Reading a strand-and-helix interface: a minibinder against a YheU family protein

The target was a YheU family protein from Bdellovibrionales, possibly one domain of a longer chain: MLVPLEKISDEALHGLIEEFILREGTDYGQVEISLEKKHEQIRKQLVAEHIFVVFDPTEQTASIVRKENLPKDS
The binder was a 93-residue minibinder, which began as: SNSLRAVMRLDENGNLIAYVNSRRAVRRLAELAKEKPGVEVEYDEEEGVLTITSKKAKVIIKLKGDIDVSEESVEEFAEAFMKFLLKFLGVPN

Backbone model:
């Protein structure tokens, strides 16, 4: 391992993860989980391939999507 | 619909793995990346694998599928996605 990527390259993912957390945050009913802990949890899910980031050029946006909701490749 | 897109995950080393569904889009990303300061680019056209490495991060782009899209769609995708990738790589715009 040359460089631990999660320590150096979080900036682009940080913005995307924070947007996702803010969208989800209105739903978790006063249980306060730190942003740092949510970031770590999301990173682990991206490694485990439970969630993915999908970049849509038409919307020019990226979103986090669960594996079962991925667009089909035909 | 089956449109041009990138689907991304992380590997266990924290590299960004991006699956892109157009060979022409991967090639265009390689061309754009070669013009950016602060990155090293390796492009294996046969395998459709593009690796972009900065001091801060690594991105591995892999061709997965190959939809038929216009040259305009490829250019729009490549320019927009490169901006996202540069943020991840820690390279100034």
């Amino acid at each position: 391992m040359l460089v631990p990527l999660e320590k150096i390259s979080d900036e682009a993912l940080h913005g995307l993860i924070e947007e996702f957390i803010l969208r989800e945050g209105t739903d978790y009913g006063q249980v306060e989980i730190s942003l740092e802990k949510k970031h770590e949890q999301i990173r682990k899910q991206l490694v485990a391939e439970h969630i993915f980031v999908v970049f849509d050029p038409t919307e020019q946006t990226a979103s986090i999507v669960r594996k079962e909701n991925l667009p089909k490749d035909s | 619909s089956n449109s041009l897109r990138a689907v991304m995950r992380l590997d266990e080393n924290g590299n960004l793995i991006a699956y892109v569904n157009s060979r022409r889009a991967v090639r265009r990303l390689a061309e754009l990346a070669k013009e950016k300061p602060g990155v090293e680019v390796e492009y294996d056209e046969e395998e459709g694998v593009l690796t972009i490495t900065s001091k801060k991060a690594k991105v591995i782009i892999k061709l997965k599928g190959d939809i038929d899209v216009s040259e305009e769609s490829v250019e729009e995708f490549a320019e927009a996605f490169m901006k996202f990738l540069l943020k991840f790589l820690g390279v100034p715009n």

The structures described here, and every judgement of better or worse binding, came from a computational model scoring predicted interfaces; nothing was measured.

The site on the target had three parts. The first was a strand, F52 to F55, whose backbone was open to pairing. The second was a greasy surface on its helices, including L13 and L46, with R43 close by. The third was a set of loop residues, among them E49, P57, L70, P71 and D73. In the starting design, the binder's first strand lay along the target's strand, with A6 and M8 making backbone hydrogen bonds to F55 and V53. The binder's R9 formed a salt bridge with E49, and its R5 formed another with D73. The binder's second helix set F77, A80, F81 and F84 against F55, while F88 reached L13. Each design below made one or more changes to the working design, meaning the best one so far.

The first design combined three changes on the binder's second helix: E to S at position 76, E to R at position 79, and F to I at position 81. E76 and E79 had no steady contact with the target, while F81 packed against F55. The binder with these changes was predicted to bind the target more avidly than the starting design, so all three were kept. In the model S76 hydrogen-bonded to the target's Q60, I81 still packed on F55, and R79 touched nothing steadily. Nearby, F84 now reached A12, though V7, L10 and A80 each lost a contact. A small polar serine suits a polar glutamine, but the three changes came together and none can be given the credit.

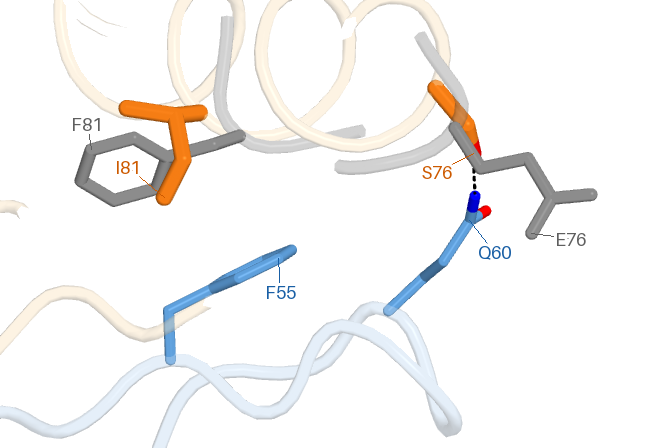
Close-up of F to I at position 81 and E to S at position 76, with the old side chains in gray, the new ones in orange, and the target's F55 and Q60 in blue. Only one of the repeated predictions is pictured each time, with dashes for its possible hydrogen bonds; the text counts only contacts that most of the models share.

The next design changed R to I at position 9, on the binder's first strand. R9 had packed on the target's E49 and F52 and held a salt bridge with E49. With isoleucine there, this binder was expected to grip the target much worse, and R9 stayed. The model could not place the variant with confidence, so there were no new contacts to read. The likely reason is charge: isoleucine cannot form a salt bridge with E49.

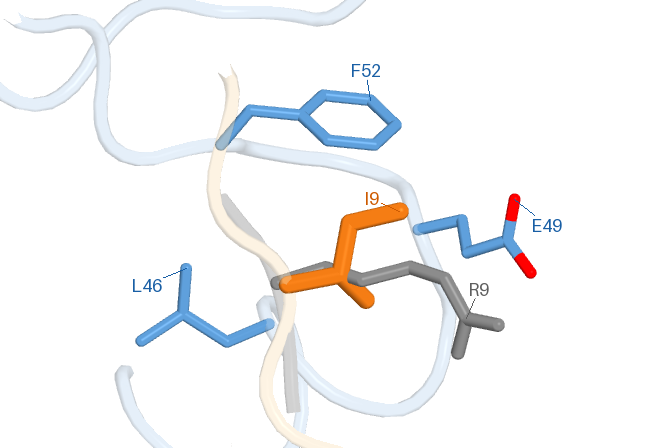
R to I at position 9, the variant laid onto the earlier design's pose, with the target's L46, E49 and F52.

Position 11 sits further along the same strand, where the binder's D11 only grazed the target's V47. The change was D to W. What it produced, where the target is concerned, was much weaker predicted binding, and the working design stood. No trustworthy pose came back. Since D11 did so little, a lost contact hardly explains the result; the bulk of tryptophan may have been hard to fit.

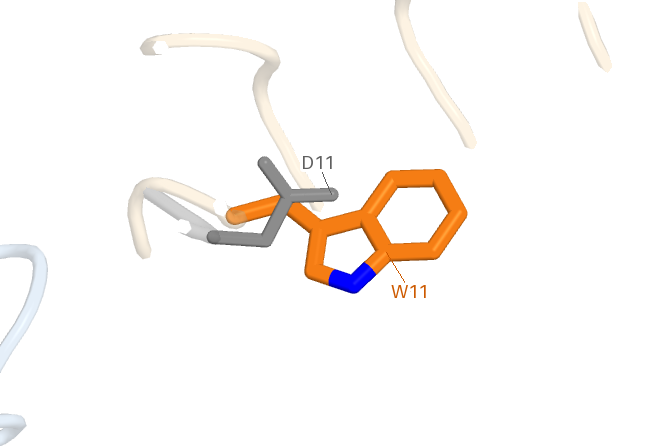
D to W at position 11, the variant laid onto the earlier design's pose; no target residue is close enough to be drawn.

Another design made three changes: L to V at position 10, A to E at position 80, and I to T at position 81. The binder's L10 had packed on R43, L46 and V47 and paired through its backbone with L46; A80 and I81 had both packed on F55. The binder with these changes should bind the target far less avidly than the working design, according to the model, so none was kept. The new interface was too uncertain to interpret. A charged glutamate facing the greasy F55 is a plausible problem, but the three changes cannot be separated.

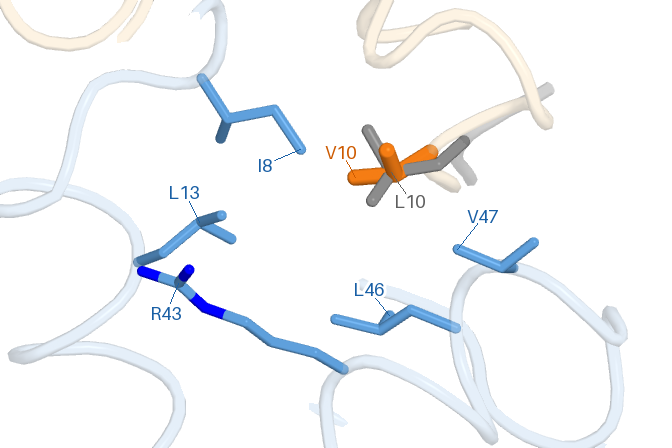
L to V at position 10, with the target's I8, L13, R43, L46 and V47.

At position 8, in the middle of the first strand, M was changed to L. M8 had paired with V53 through its backbone and packed its side chain on the same residue. With leucine, this binder was predicted to grip the target much worse, and M8 remained. Its pose could not be trusted. Leucine is greasy too, so greasiness alone does not seem to be enough; its branched shape may have suited the spot less well than methionine's flexible chain.

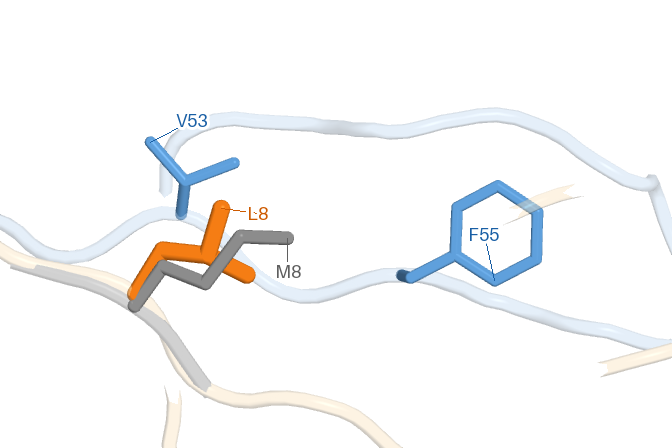
M to L at position 8, with the target's V53 and F55.

Position 8 came up again, now M to F, alongside I to V at position 81 and K to E at position 83. M8 and I81 had their contacts with V53 and F55, while K83 had none that lasted. What the three changes produced, where the target is concerned, was much weaker binding by the model's estimate, and they were dropped. Again the model settled on no reliable arrangement. Phenylalanine is bulkier and more rigid than methionine, which may have hurt, though the other two changes could have contributed.

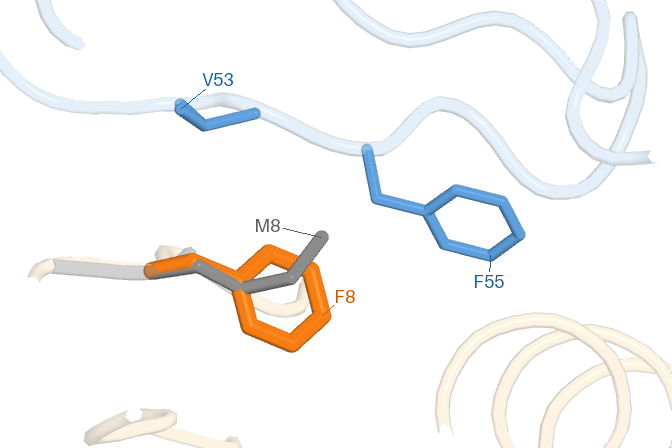
M to F at position 8, with the target's V53 and F55.

Back at position 11, the change was D to N, again replacing a residue that only brushed V47. The binder with asparagine should bind the target about as avidly as the working design, the model predicted. With no gain, D11 stayed. N11 made the same slight contact with V47. Asparagine is nearly the same size as aspartate but uncharged, so the charge at this position seems to matter little.

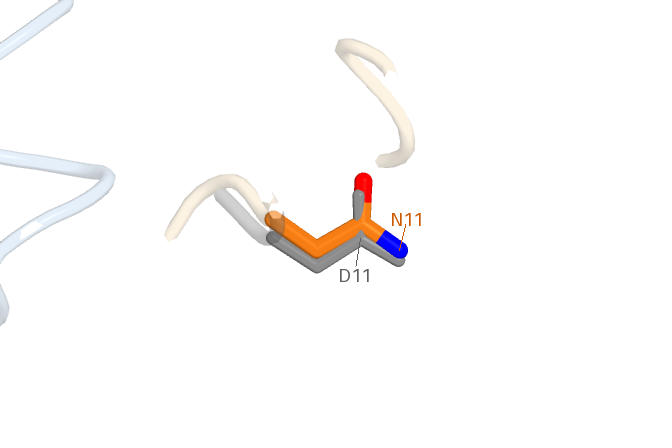
D to N at position 11; no target residue is close enough to be drawn.

The same position was then changed from D to Y, with the same faint touch on V47 at stake. With tyrosine, this binder was expected to grip the target far worse, and the change was not kept. The model gave no dependable pose. Set beside tryptophan and asparagine at this position, the result suggests that a large aromatic ring was the trouble.

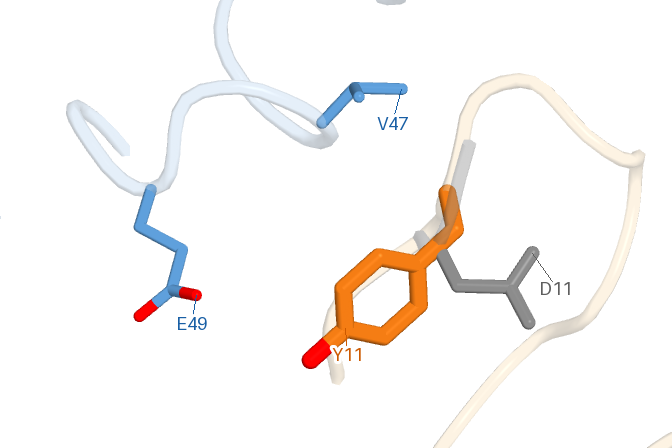
D to Y at position 11, the variant laid onto the earlier design's pose, with the target's V47 and E49.

A third residue was placed at position 8, M to H, where methionine still packed on V53 and paired with its backbone. What histidine produced, where the target is concerned, was much weaker predicted binding, so M8 held its place. No contacts could be read with confidence. Histidine is more polar than methionine, a likely handicap against a valine.

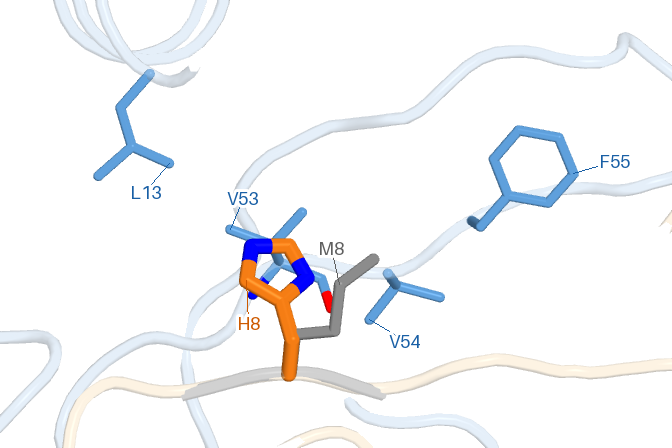
M to H at position 8, the variant laid onto the earlier design's pose, with the target's L13, V53, V54 and F55.

The following design changed A to L at position 6, E to K at position 12, and F to A at position 84. A6 had paired with F55 through its backbone, E12 had skimmed V47 from its loop, and F84 had packed on A12 and L16. The binder with all three should bind the target far less avidly than the working design, the model predicted, and none was carried forward. Its placement was unreliable. Alanine at 84 gives up most of a large greasy side chain, one likely cost among three changes that cannot be told apart.

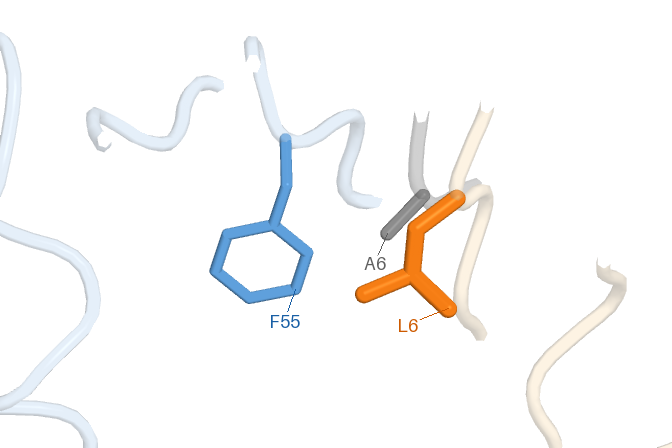
A to L at position 6, with the target's F55.

Position 84 was then tested alone, F to Y, with the same packing on A12 and L16 to lose. With tyrosine, this binder was predicted to grip the target much worse, and F84 was retained. This time there were contacts to read: Y84 packed on F55 and A62 instead, and A80 picked up Q60. Tyrosine is phenylalanine plus a polar hydroxyl, which probably sat poorly among the greasy residues around A12 and L16.

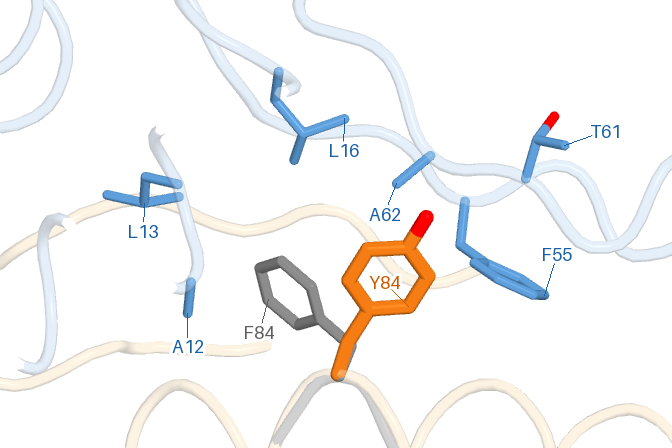
F to Y at position 84, with the target's A12, L13, L16, F55, T61 and A62.

Next came S to A at position 1, R to M at position 9, and I to A at position 81. S1 had lightly touched K72 and S74, R9 had its packing and its salt bridge with E49, and I81 lay on F55. What these changes produced, where the target is concerned, was far weaker binding in the model's view, and the working design was unchanged. The model offered no firm pose. Methionine, like isoleucine before it, cannot replace the arginine's charge opposite E49, although the other two changes may share the blame.

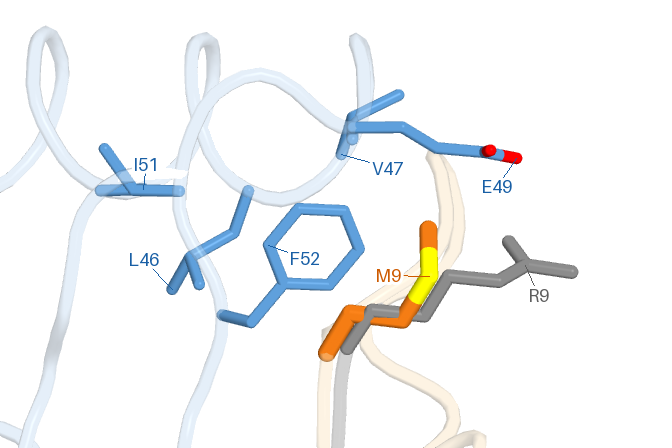
R to M at position 9, with the target's L46, V47, E49, I51 and F52.

At position 6 the change was A to M, made alone, where the alanine's backbone had bonded with that of F55. The binder with methionine should bind the target much less avidly than the working design, on the model's reckoning, and A6 stayed. Where the variant would sit was left unclear. The longer side chain may have been too large for this place in the strand.

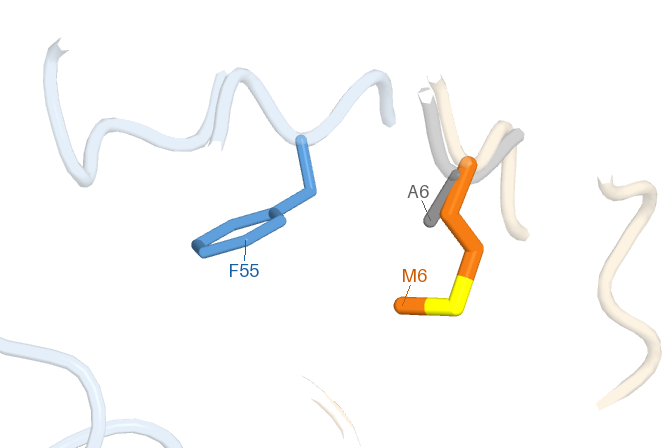
A to M at position 6, with the target's F55.

Another triple followed: L to D at position 10, E to R at position 12, and K to G at position 87. L10 had packed on R43, L46 and V47 and paired with L46, E12 had barely met V47, and K87 had packed on A12. With these changes, this binder was predicted to grip the target far worse, and all three were set aside. No pose was firm enough to describe. A charged aspartate in place of a leucine that packed on L46 and V47 is a likely fault, but it was not tested alone.

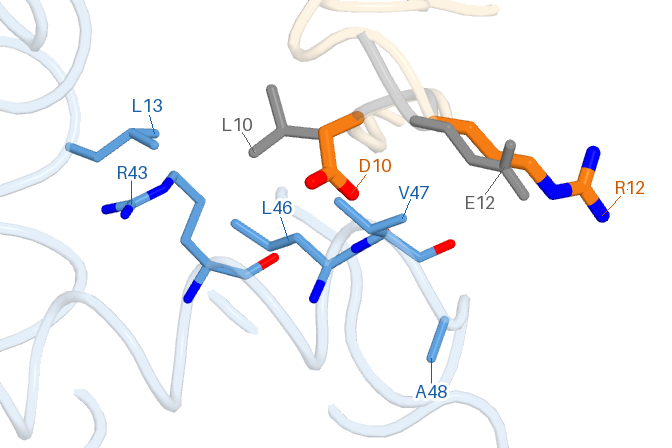
L to D at position 10 and E to R at position 12, the variant laid onto the earlier design's pose, with the target's L13, R43, L46, V47 and A48.

Position 6 returned with A to G, again at the backbone pairing with F55. What glycine produced, where the target is concerned, was much weaker predicted binding, and the alanine was kept. The pose was once more in doubt. Glycine is more flexible than alanine, and that may have loosened a strand that needed to hold its shape.

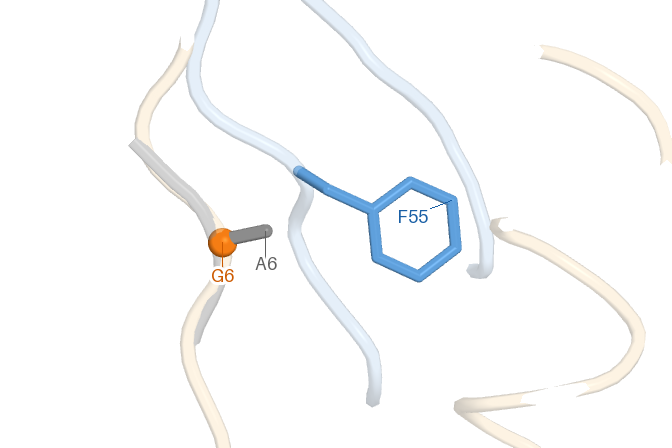
A to G at position 6, the variant laid onto the earlier design's pose, with the target's F55.

In the loop before the first strand, L was changed to P at position 4. L4 had packed on the target's P57. The binder with proline should bind the target more avidly than the working design, the model predicted, so P4 was carried forward. P4 itself hardly met P57, but S3 now packed there, L10 regained L13 and A80 regained Q60. Proline is rigid, and a stiffer loop may have helped its neighbors settle.

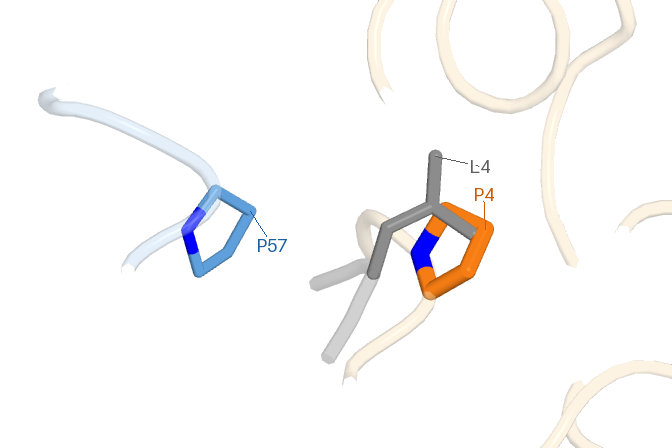
L to P at position 4, with the target's P57.

On the second helix, A was changed to G at position 80, where the alanine had packed on F55 and Q60. With glycine, this binder was predicted to grip the target better, and G80 joined the working design. The contacts do not explain this: G80 only skimmed F55 and Q60, and S3 lost its packing on P57. Perhaps the smaller residue relieved some crowding.

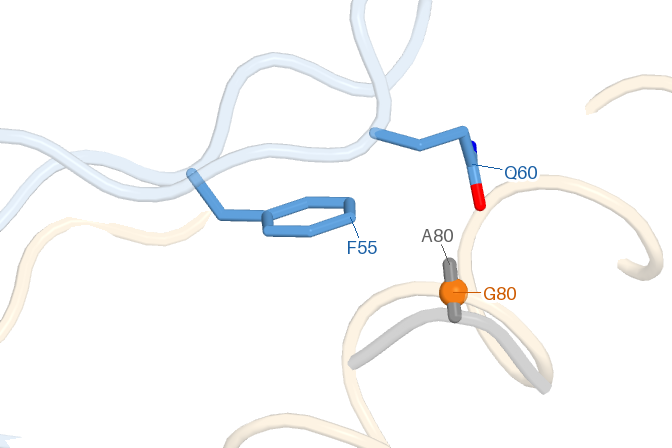
A to G at position 80, with the target's F55 and Q60.

Three helix positions then changed together: S to E at position 76, G to N at position 80, and K to A at position 87. S76 had lightly touched P57 and Q60, G80 had skimmed F55 and Q60, and K87 had packed on A12. What they produced, where the target is concerned, was far weaker binding as modelled, and none was kept. The interface could not be resolved. Both E76 and N80 are larger than the residues they replaced, and A87 is shorter than lysine; any of these might matter.

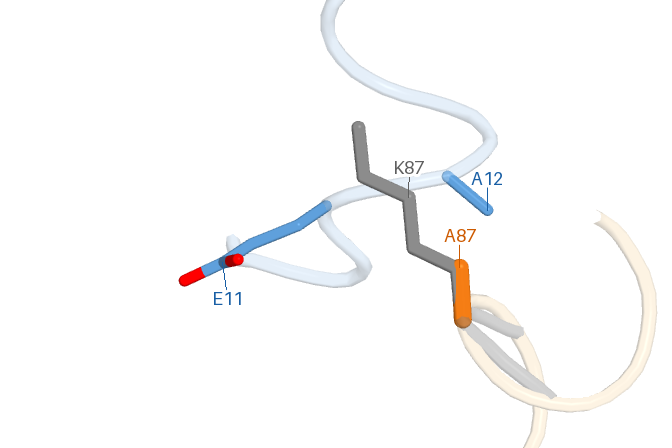
K to A at position 87, the variant laid onto the earlier design's pose, with the target's E11 and A12.

The last design changed E to I at position 12, in the loop after the first strand, where the glutamate had only grazed V47. The binder with isoleucine should bind the target much less avidly than the working design, the model predicted, and E12 stayed. I12 touched nothing steadily, the whole pose shifted, and F88 lost its packing on A12. So small a contact does not explain so large an effect; a greasy residue in place of a charged one may have disturbed the loop.

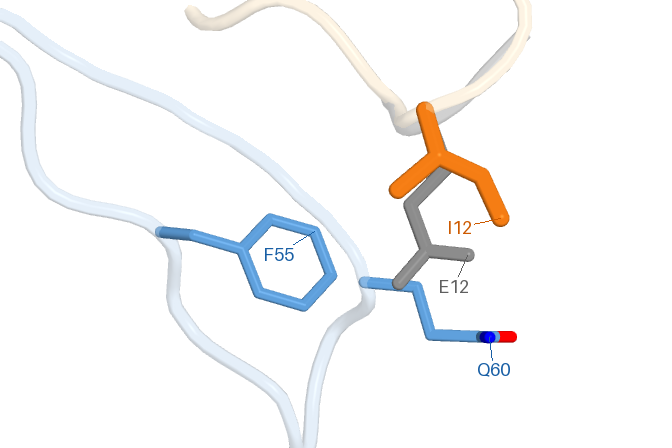
E to I at position 12, the old binder laid onto the new pose, with the target's F55 and Q60.

The best design overall therefore carried five changes from the start: L to P at 4, E to S at 76, E to R at 79, A to G at 80, and F to I at 81. It was predicted to bind far better than the starting design, in a pose the model held with confidence: SNSPRAVMRLDENGNLIAYVNSRRAVRRLAELAKEKPGVEVEYDEEEGVLTITSKKAKVIIKLKGDIDVSEESVESFARGIMKFLLKFLGVPN

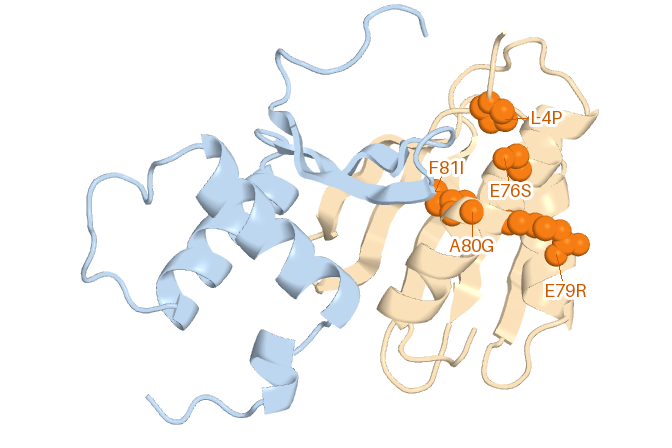
The whole final complex, with the target in pale blue, the binder in pale orange, and the side chains that differ from the start as orange spheres.

What did this target want from a binder? The predictions favored a first strand that paired cleanly with the target's F52 to F55. Position 6 favored alanine: glycine and methionine each failed alone, and leucine failed in company. Position 8 favored methionine over leucine and histidine, and over phenylalanine in a combined design. Position 9 favored arginine, whose positive charge met E49; isoleucine failed alone, and methionine alongside other changes. Position 10 packed its leucine among L13, R43 and L46, and designs with valine or aspartate there did badly, though never as single changes.

At the strand's end, position 11 tolerated asparagine but not tryptophan or tyrosine, so large aromatics are best avoided. Position 12 looked sensitive despite its faint contact: isoleucine failed alone, and lysine and arginine failed in combinations.

On the second helix, position 84 favored phenylalanine, greasy and without tyrosine's hydroxyl, against A12, L16 and A62. Position 80 favored something very small, with glycine better than alanine; glutamate and asparagine appeared only in combined designs that failed. Position 81 kept isoleucine on F55, position 76 kept serine and position 87 kept its lysine on A12, but none of these was tested alone. In the loop, proline at position 4 was favored over leucine. The binder's R5, F77 and F88 also made contacts in the final model, with D73 and P71, with F55 and P57, and with A12 and L13. They were never changed, so their importance is reasonable to suspect but untested.